A leucine on a helix of the target, a Rap1a immunity protein domain-containing protein from Betaproteobacteria, lay in the middle of the site covered by the starting nanobody. Around it were a methionine, an alanine and a border of mostly polar side chains. All structures and binding outcomes described here were computational estimates, and none was measured.

Target sequence: MPHIHRSHFTWNLLRAAAAALALGLACNAASAMTLREMRALEKSDKKQGENYINYFLVGAMEGALEAHNQAVRNGAKPSICLNGRRLEPHMARSLFDTELKRNVGVYEADMSVQLVIANALTTVYAC

Starting nanobody: QVQLVESGGGLVQAGGSLRLSCAASGFTSNSGLTHWYRQAPGKEREWVAAIIASIGYIHYADSVKGRFTISRDNAKNTVYLQMNSLKPEDTAVYYCNVVWSPDVYTVSQYWGQGTQVTVSS

Predicted starting complex, target first:
Amino acid sequence: MPHIHRSHFTWNLLRAAAAALALGLACNAASAMTLREMRALEKSDKKQGENYINYFLVGAMEGALEAHNQAVRNGAKPSICLNGRRLEPHMARSLFDTELKRNVGVYEADMSVQLVIANALTTVYAC
Amino acid sequence: QVQLVESGGGLVQAGGSLRLSCAASGFTSNSGLTHWYRQAPGKEREWVAAIIASIGYIHYADSVKGRFTISRDNAKNTVYLQMNSLKPEDTAVYYCNVVWSPDVYTVSQYWGQGTQVTVSS
């Protein structure tokens, strides 16, 4: 049996496994930013870092709301009530900054930005 | 009066499991952000996991991700930390912390007394 065929099949499986692992790692890296990482970005690149963080906060706010809405569709009791209001993208930074200011000493550096804004939503728009 | 009482700590062999409980009294269920922290002798307190019970939002520190699971039983007003695949470096006093914020004007923070977890090699 040709060695080349066996090696080629094994090589394709290894490439598939490596691609799946890389995709999984990329997804995980894109889904989380700690407060430590956020503050480092602000310090190292004031303008560009701030723009990236603002964009990230919009995604975190919309993601938390979408996860909540999906849970409600699956039978969970609502805990975020917008009462017909729309969350505009620019509100994400305001919600985040207000939550940190209101809850000084609550959020550790290794906690995610997503956790902060998710908690802000449940407080500001409590049912 | 709000009280938090941790329980479930003890001595276990490396690779074992423990389930910690944080039972709360004096505030309504589904309000608040609950954290687990741990502190080993001579080290700073380390955040471990958090849950926002009202929306089921959960986050873990990297050092425990995949081994620990935080959950809540609303009927018992209790948050749990299931700790699997324990390592000697998980040895610490484990504390629960609740940040209760029923509105934007009210913030209260509560700590339990801690429960000792010792993982022998």

Residues are numbered sequentially along each chain, not by an antibody scheme. That leucine, target Leu115, was surrounded by binder Leu33 from CDR1 and Ala50, Ile52 and Tyr57 from CDR2. The binder's framework residues Tyr37 and Trp47 met the target loop bearing Glu108, while CDR3 lay against target Arg102, Asn103, Val106, Thr123 and Val124. Each mutant was made from, and compared with, the best design so far.

## Mutant 1: positions 101 and 104

With aspartate in place of Ser101 and tyrosine in place of Val104, both in CDR3, predicted binding was far weaker, and the starting design was kept. Ser101 had hydrogen-bonded to target Arg102, and Val104 had rested against target Thr123 and Val124. Aspartate can pair with arginine, but the mutant could not be placed reliably on the target, so the effects of added charge and added bulk remained unresolved.

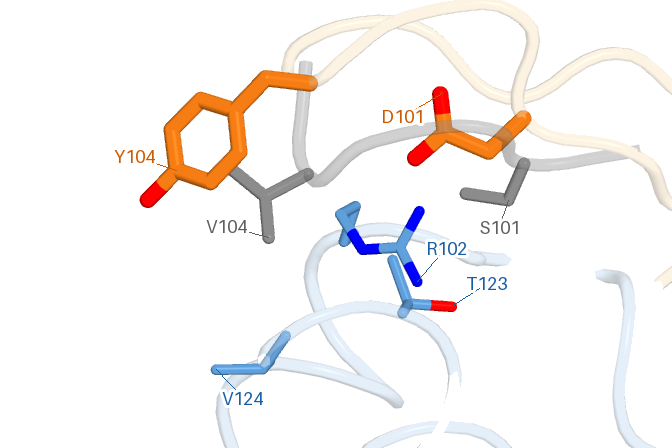
Aspartate in place of Ser101 and tyrosine in place of Val104, overlaid on the earlier pose near target Arg102, Thr123 and Val124, with old side chains gray, new ones orange and target residues blue. The close-ups each come from a single predicted structure, whose polar contacts are dashed; some don't hold up in repeat predictions, and the text doesn't count them.

## Mutant 2: positions 52 and 55

Serine in place of Ile52 and arginine in place of Ile55, in CDR2, were computed to be highly unfavorable and were discarded. Ile52 had covered target Leu115, Ala118 and Asn119, and Ile55 had sat among target His68, Ile80, Ala118 and Thr122. No dependable binding mode emerged. A small polar group and a long charged one probably made poor partners for this largely nonpolar patch.

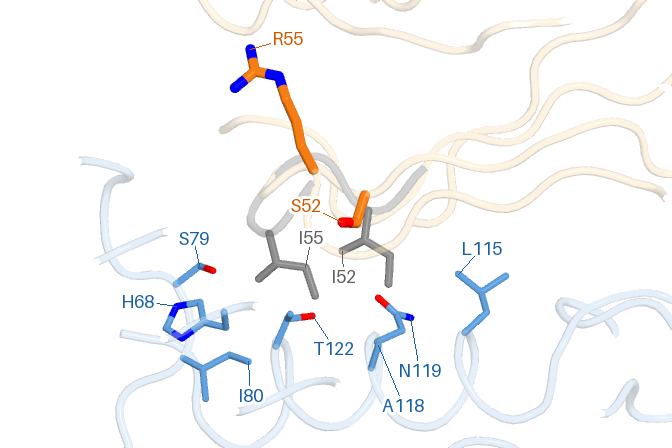
Serine in place of Ile52 and arginine in place of Ile55, overlaid on the earlier pose near target His68, Ile80, Leu115, Ala118 and Thr122.

## Mutant 3: position 107

Threonine in place of Val107, in CDR3, improved predicted binding and gave the new best design so far. Valine had simply leaned on target Arg102 and Asn103, whereas threonine hydrogen-bonded to both. Threonine keeps the branched shape of valine but exchanges a methyl for a hydroxyl, which suits polar neighbors. The new bonds apparently outweighed the loss of binder Ser101's bond to Arg102 and of binder Ile55's contact with target Ile80.

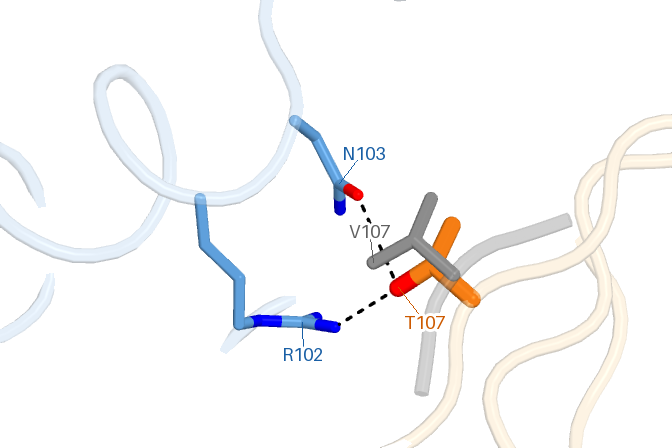
Threonine in place of Val107, beside target Arg102 and Asn103.

## Mutant 4: position 59

Predicted affinity decreased with leucine in place of His59, in CDR2, so histidine stayed. It had touched target Met111 and Ser112, while leucine reached Leu115 instead. Binder Ile55 regained target Ile80, but binder Trp47 lost its contact with target Glu108. In this setting, the new nonpolar contacts may not have repaid a looser hold on the target loop.

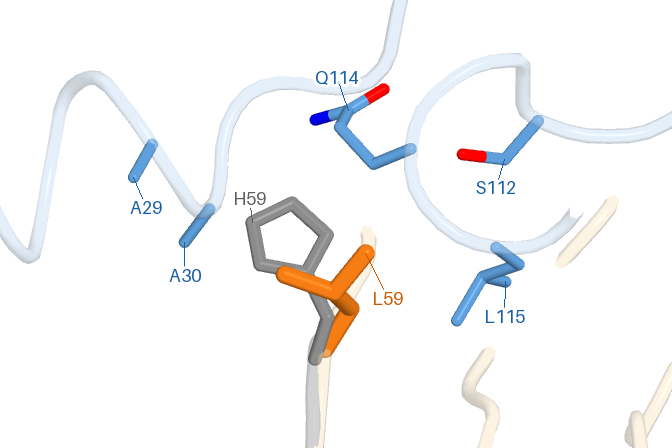
Leucine in place of His59, with the old binder overlaid on the new pose, near target Ala29, Ala30, Ser112, Gln114 and Leu115.

## Mutant 5: positions 57 and 101

Phenylalanine in place of Tyr57 and lysine in place of Ser101 left predicted binding essentially unchanged, and neither was adopted. The CDR2 ring still lay on target Gln114 and Leu115 and now reached Ala118. In CDR3, where serine had only grazed the surface, lysine formed a salt bridge with target Glu99 and a hydrogen bond to Thr123. Binder Thr107, however, lost its bond to target Arg102, so gains and losses may have cancelled.

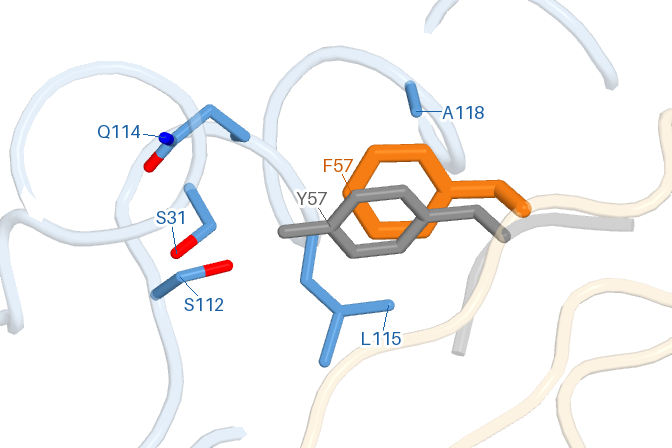
Phenylalanine in place of Tyr57, near target Ser31, Ser112, Gln114, Leu115 and Ala118.

## Mutant 6: positions 101 and 103

Isoleucine in place of Ser101, together with threonine in place of Asp103, was predicted to destabilize the complex severely, and the pair was dropped. Both original CDR3 residues had made only marginal contact around target Arg102 and Thr123, which did not explain so large a loss. The mutant had no reliable placement. Two added beta-branched residues may have altered the shape of the loop.

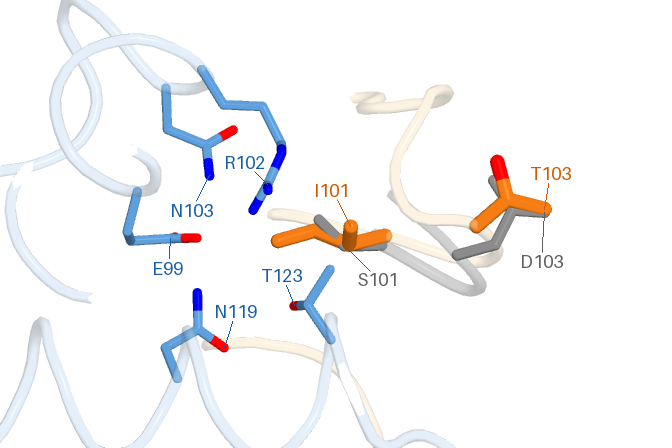
Isoleucine in place of Ser101 and threonine in place of Asp103, near target Glu99, Arg102, Asn103, Asn119 and Thr123.

## Mutant 7: positions 33 and 54

Predicted binding was reduced by phenylalanine in place of Leu33 and glycine in place of Ser54, and neither was kept. Leucine had touched target Tyr107, Leu115 and Asn119; the larger ring exchanged Leu115 for Val106. Glycine, like serine, only brushed target Ser79. Poorer coverage of Leu115 or a more flexible CDR2 could have been responsible.

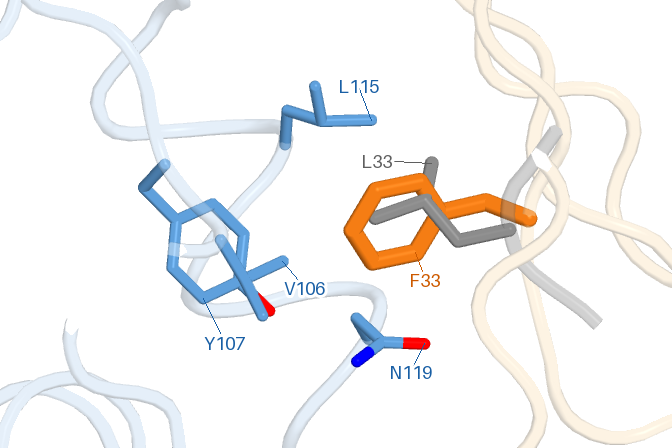
Phenylalanine in place of Leu33, among target Val106, Tyr107, Leu115 and Asn119.

## Mutant 8: positions 52 and 103

With proline in place of Ile52 and tryptophan in place of Asp103, predicted affinity decreased sharply, and the mutant was set aside. Ile52 had been seated on target Leu115, Ala118 and Asn119, whereas Asp103 had been peripheral. No credible complex was obtained, and this pair alone could not show which change mattered.

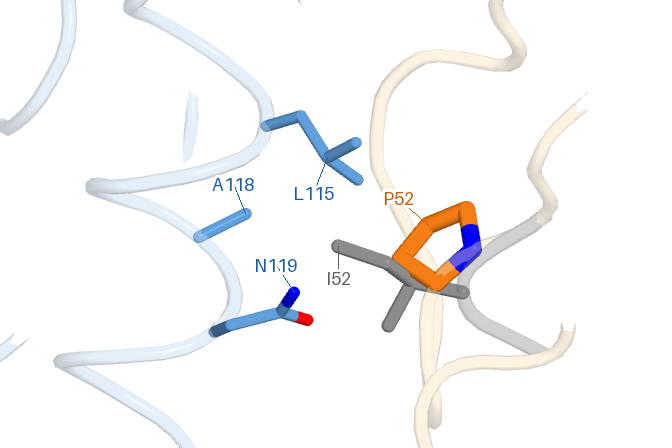
Proline in place of Ile52, near target Leu115, Ala118 and Asn119.

## Mutant 9: position 52

Proline in place of Ile52, on its own, was computed to be highly unfavorable and was not retained. The nanobody again found no well-defined position, so proline was sufficient for such a loss without the tryptophan. Its ring restricts the backbone and lacks the amide hydrogen, and it probably distorted the part of CDR2 that faced the target helix.

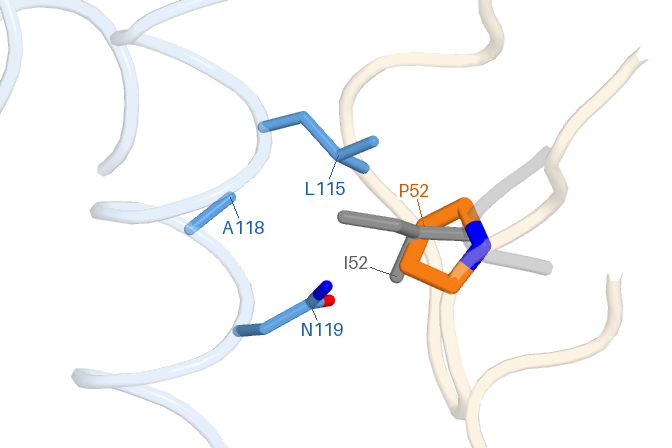
Proline in place of Ile52 as a single change, with target Leu115, Ala118 and Asn119.

## Mutant 10: position 33

Glutamate in place of Leu33, in CDR1, made predicted binding weaker, and leucine was kept. Its contacts with target Tyr107, Leu115 and Asn119 disappeared as the nanobody adopted a different pose, in which glutamate merely skirted target Ala40, Leu41 and Ser44. The cost of burying a carboxylate with no positive partner plausibly disfavored the original arrangement.

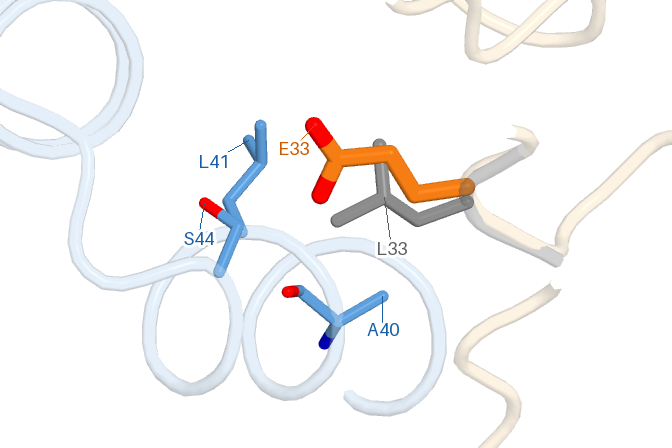
Glutamate in place of Leu33, with the old binder overlaid on the new pose, near target Ala40, Leu41 and Ser44.

## Mutant 11: position 59

Predicted affinity was about the same with methionine in place of His59, and the change was not carried forward. Methionine kept the contact with target Ser112 but not Met111, while binder Ile55 recovered target Ile80. A flexible nonpolar chain thus seemed an adequate substitute for the imidazole ring.

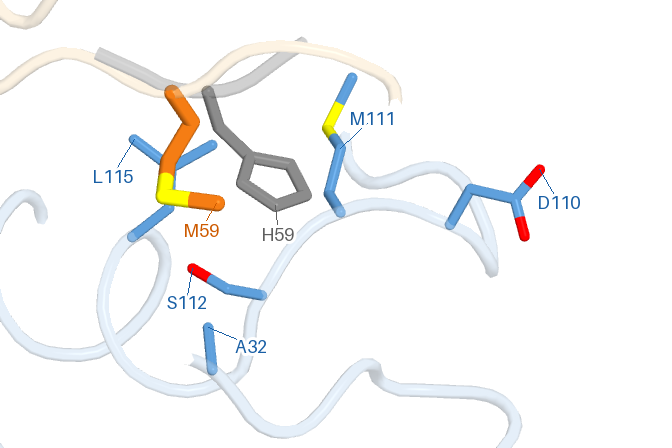
Methionine in place of His59, near target Ala32, Asp110, Met111, Ser112 and Leu115.

## Mutant 12: positions 100 and 107

Tyrosine in place of Trp100 and valine in place of Thr107 reduced predicted binding, and both were discarded. Neither aromatic residue at this CDR3 position made a lasting target contact. Valine replaced the hydrogen bonds to target Arg102 and Asn103 with simple packing, although binder Ser101 bonded to Arg102 again. The result was consistent with a reversal of mutant 3, but an effect of position 100 could not be excluded.

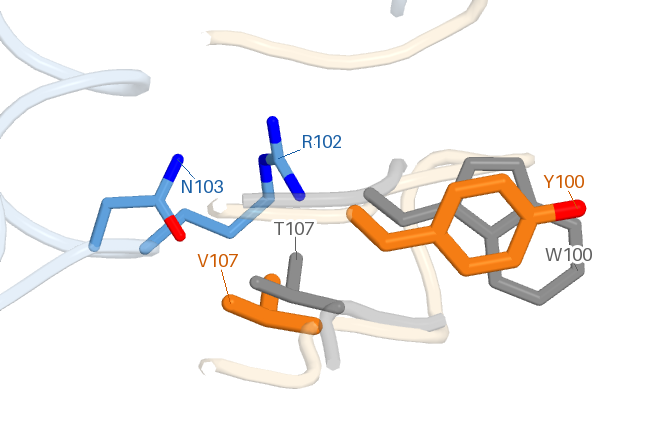
Tyrosine in place of Trp100 and valine in place of Thr107, with target Arg102 and Asn103.

## Mutant 13: position 107

Isoleucine in place of Thr107 was predicted to destabilize the complex, so threonine remained. Like valine, isoleucine lay against target Arg102 and Asn103 without hydrogen-bonding to them, and binder Ser101 resumed its bond to Arg102. All three residues are beta-branched, which pointed to the hydroxyl as the likely source of threonine's advantage.

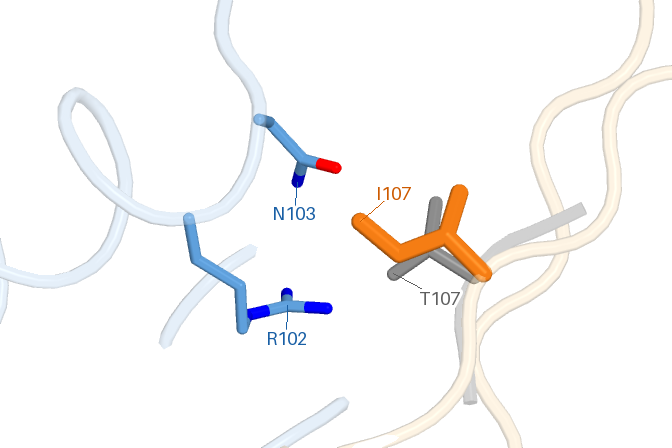
Isoleucine in place of Thr107, beside target Arg102 and Asn103.

## Mutant 14: positions 52 and 57

Leucine in place of Ile52 and arginine in place of Tyr57 gave much weaker predicted binding and were rejected. The original residues had together covered target Gln114, Leu115, Ala118 and Asn119, and the mutant gave no trustworthy complex. Moving the branch point at position 52, putting a charge near Leu115, or both may have spoiled the fit.

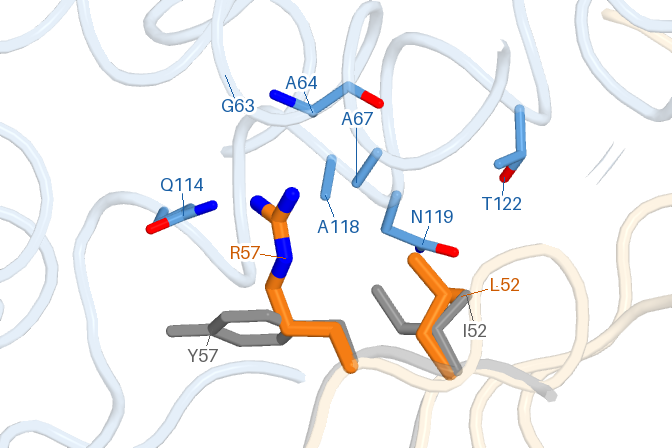
Leucine in place of Ile52 and arginine in place of Tyr57, overlaid on the earlier pose near target Ala64, Ala67, Gln114, Ala118 and Asn119.

## Mutant 15: position 50

Predicted affinity fell steeply with phenylalanine in place of Ala50, and alanine was retained. Its methyl group, at the base of CDR2, had been just within reach of target Leu115. The mutant could not be positioned with confidence, which suggested that this light contact concealed a space too tight for a ring.

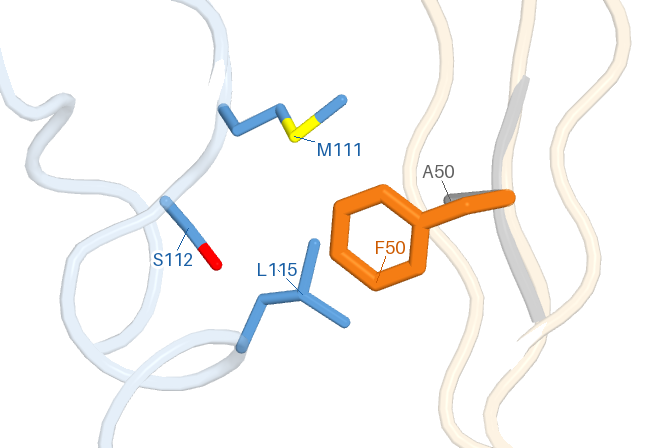
Phenylalanine in place of Ala50, overlaid on the earlier pose near target Met111, Ser112 and Leu115.

## Mutant 16: positions 35 and 108

Isoleucine in place of His35, in CDR1, and glutamate in place of Ser108, in CDR3, were computed to be favorable, and this became the best design so far. Isoleucine met target Met111 as histidine had, perhaps as a better match for its nonpolar side chain. Binder position 108 had no persistent target contact before or after. Elsewhere, binder Trp47 gained a hydrogen bond to target Asp110, and binder Ile55 and Gln109 reached target Ile80 and Val106, respectively, while binder Tyr37 stopped packing against target Glu108. Neither change could be credited alone.

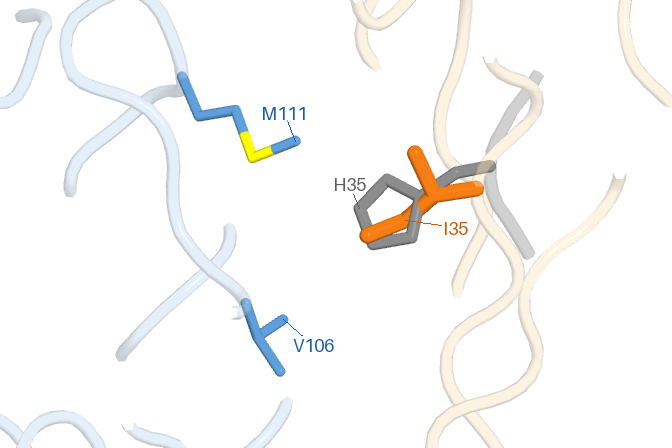
Isoleucine in place of His35, near target Val106 and Met111.

## Mutant 17: positions 52 and 59

With valine in place of Ile52 and leucine in place of His59, predicted binding was stronger, and both changes were carried forward. Valine kept target Ala118 and Asn119 but released Leu115. Leucine gave up histidine's hydrogen bond to the backbone of target Ser112, yet still touched Met111 and Ser112 and added Leu115. In mutant 4, the same leucine had lost those loop contacts. The shorter valine may have made room around Leu115, although the changes inherited from mutant 16 could also have mattered.

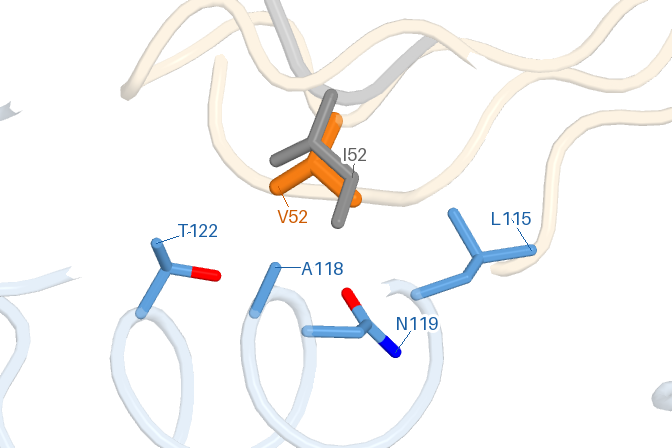
Valine in place of Ile52, near target Leu115, Ala118, Asn119 and Thr122.

## Mutant 18: position 59

Tryptophan in place of Leu59 greatly reduced predicted binding and was not kept. The indole retained target Ser112 and Leu115 and reached Ala32 and Gln114, but lost Met111. Binder Tyr57 gave up Leu115 and its hydrogen bond to Ser112, meeting target Ala64 and Ala67 instead, and binder Thr107 no longer rested on target Arg102. The bulky ring probably crowded its neighbor out of position.

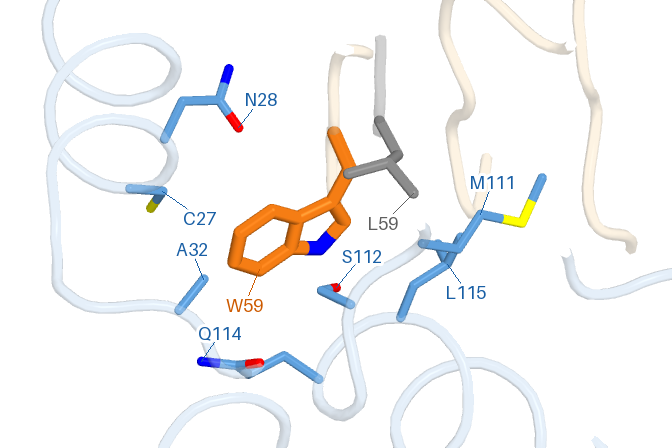
Tryptophan in place of Leu59, near target Ala32, Met111, Ser112, Gln114 and Leu115.

## The resulting design

Mutant 17 was the best design overall, with a confidently modelled interface and far stronger predicted binding than the starting nanobody. It differed from the start by Ile35, Val52, Leu59, Thr107 and Glu108.

Final nanobody: QVQLVESGGGLVQAGGSLRLSCAASGFTSNSGLTIWYRQAPGKEREWVAAIVASIGYILYADSVKGRFTISRDNAKNTVYLQMNSLKPEDTAVYYCNVVWSPDVYTTEQYWGQGTQVTVSS

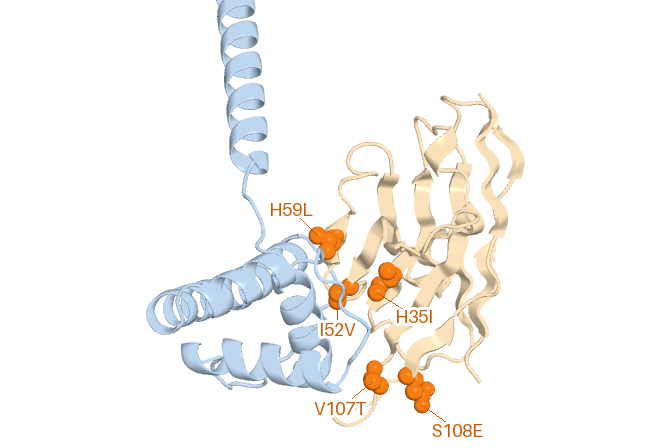
The whole final complex, with the target pale blue, the binder pale orange and the side chains that differ from the start as orange spheres.

The predictions favored a closely fitted, nonpolar center over target Met111, Leu115 and Ala118. On the binder, this meant leucine at 33, a small residue at 50, and isoleucine or valine at 52, flanked by Ile55 and an aromatic ring at 57, with Trp47 on the adjoining target loop. Isoleucine at 35 and leucine at 59 were favored only in combination with other changes. At the polar edge formed by target Arg102 and Asn103, the clearest computed preference was for threonine at binder position 107 over its nonpolar counterparts.

The predictions disfavored large rings at binder positions 50 and 59, proline at 52 and a negative charge at 33. They also went against paired changes that brought arginine into the nonpolar face of CDR2 or remodelled CDR3 at two positions between 101 and 104. As modelled, this target preferred nonpolar side chains of modest size at the center and a hydrogen-bonding group at the rim.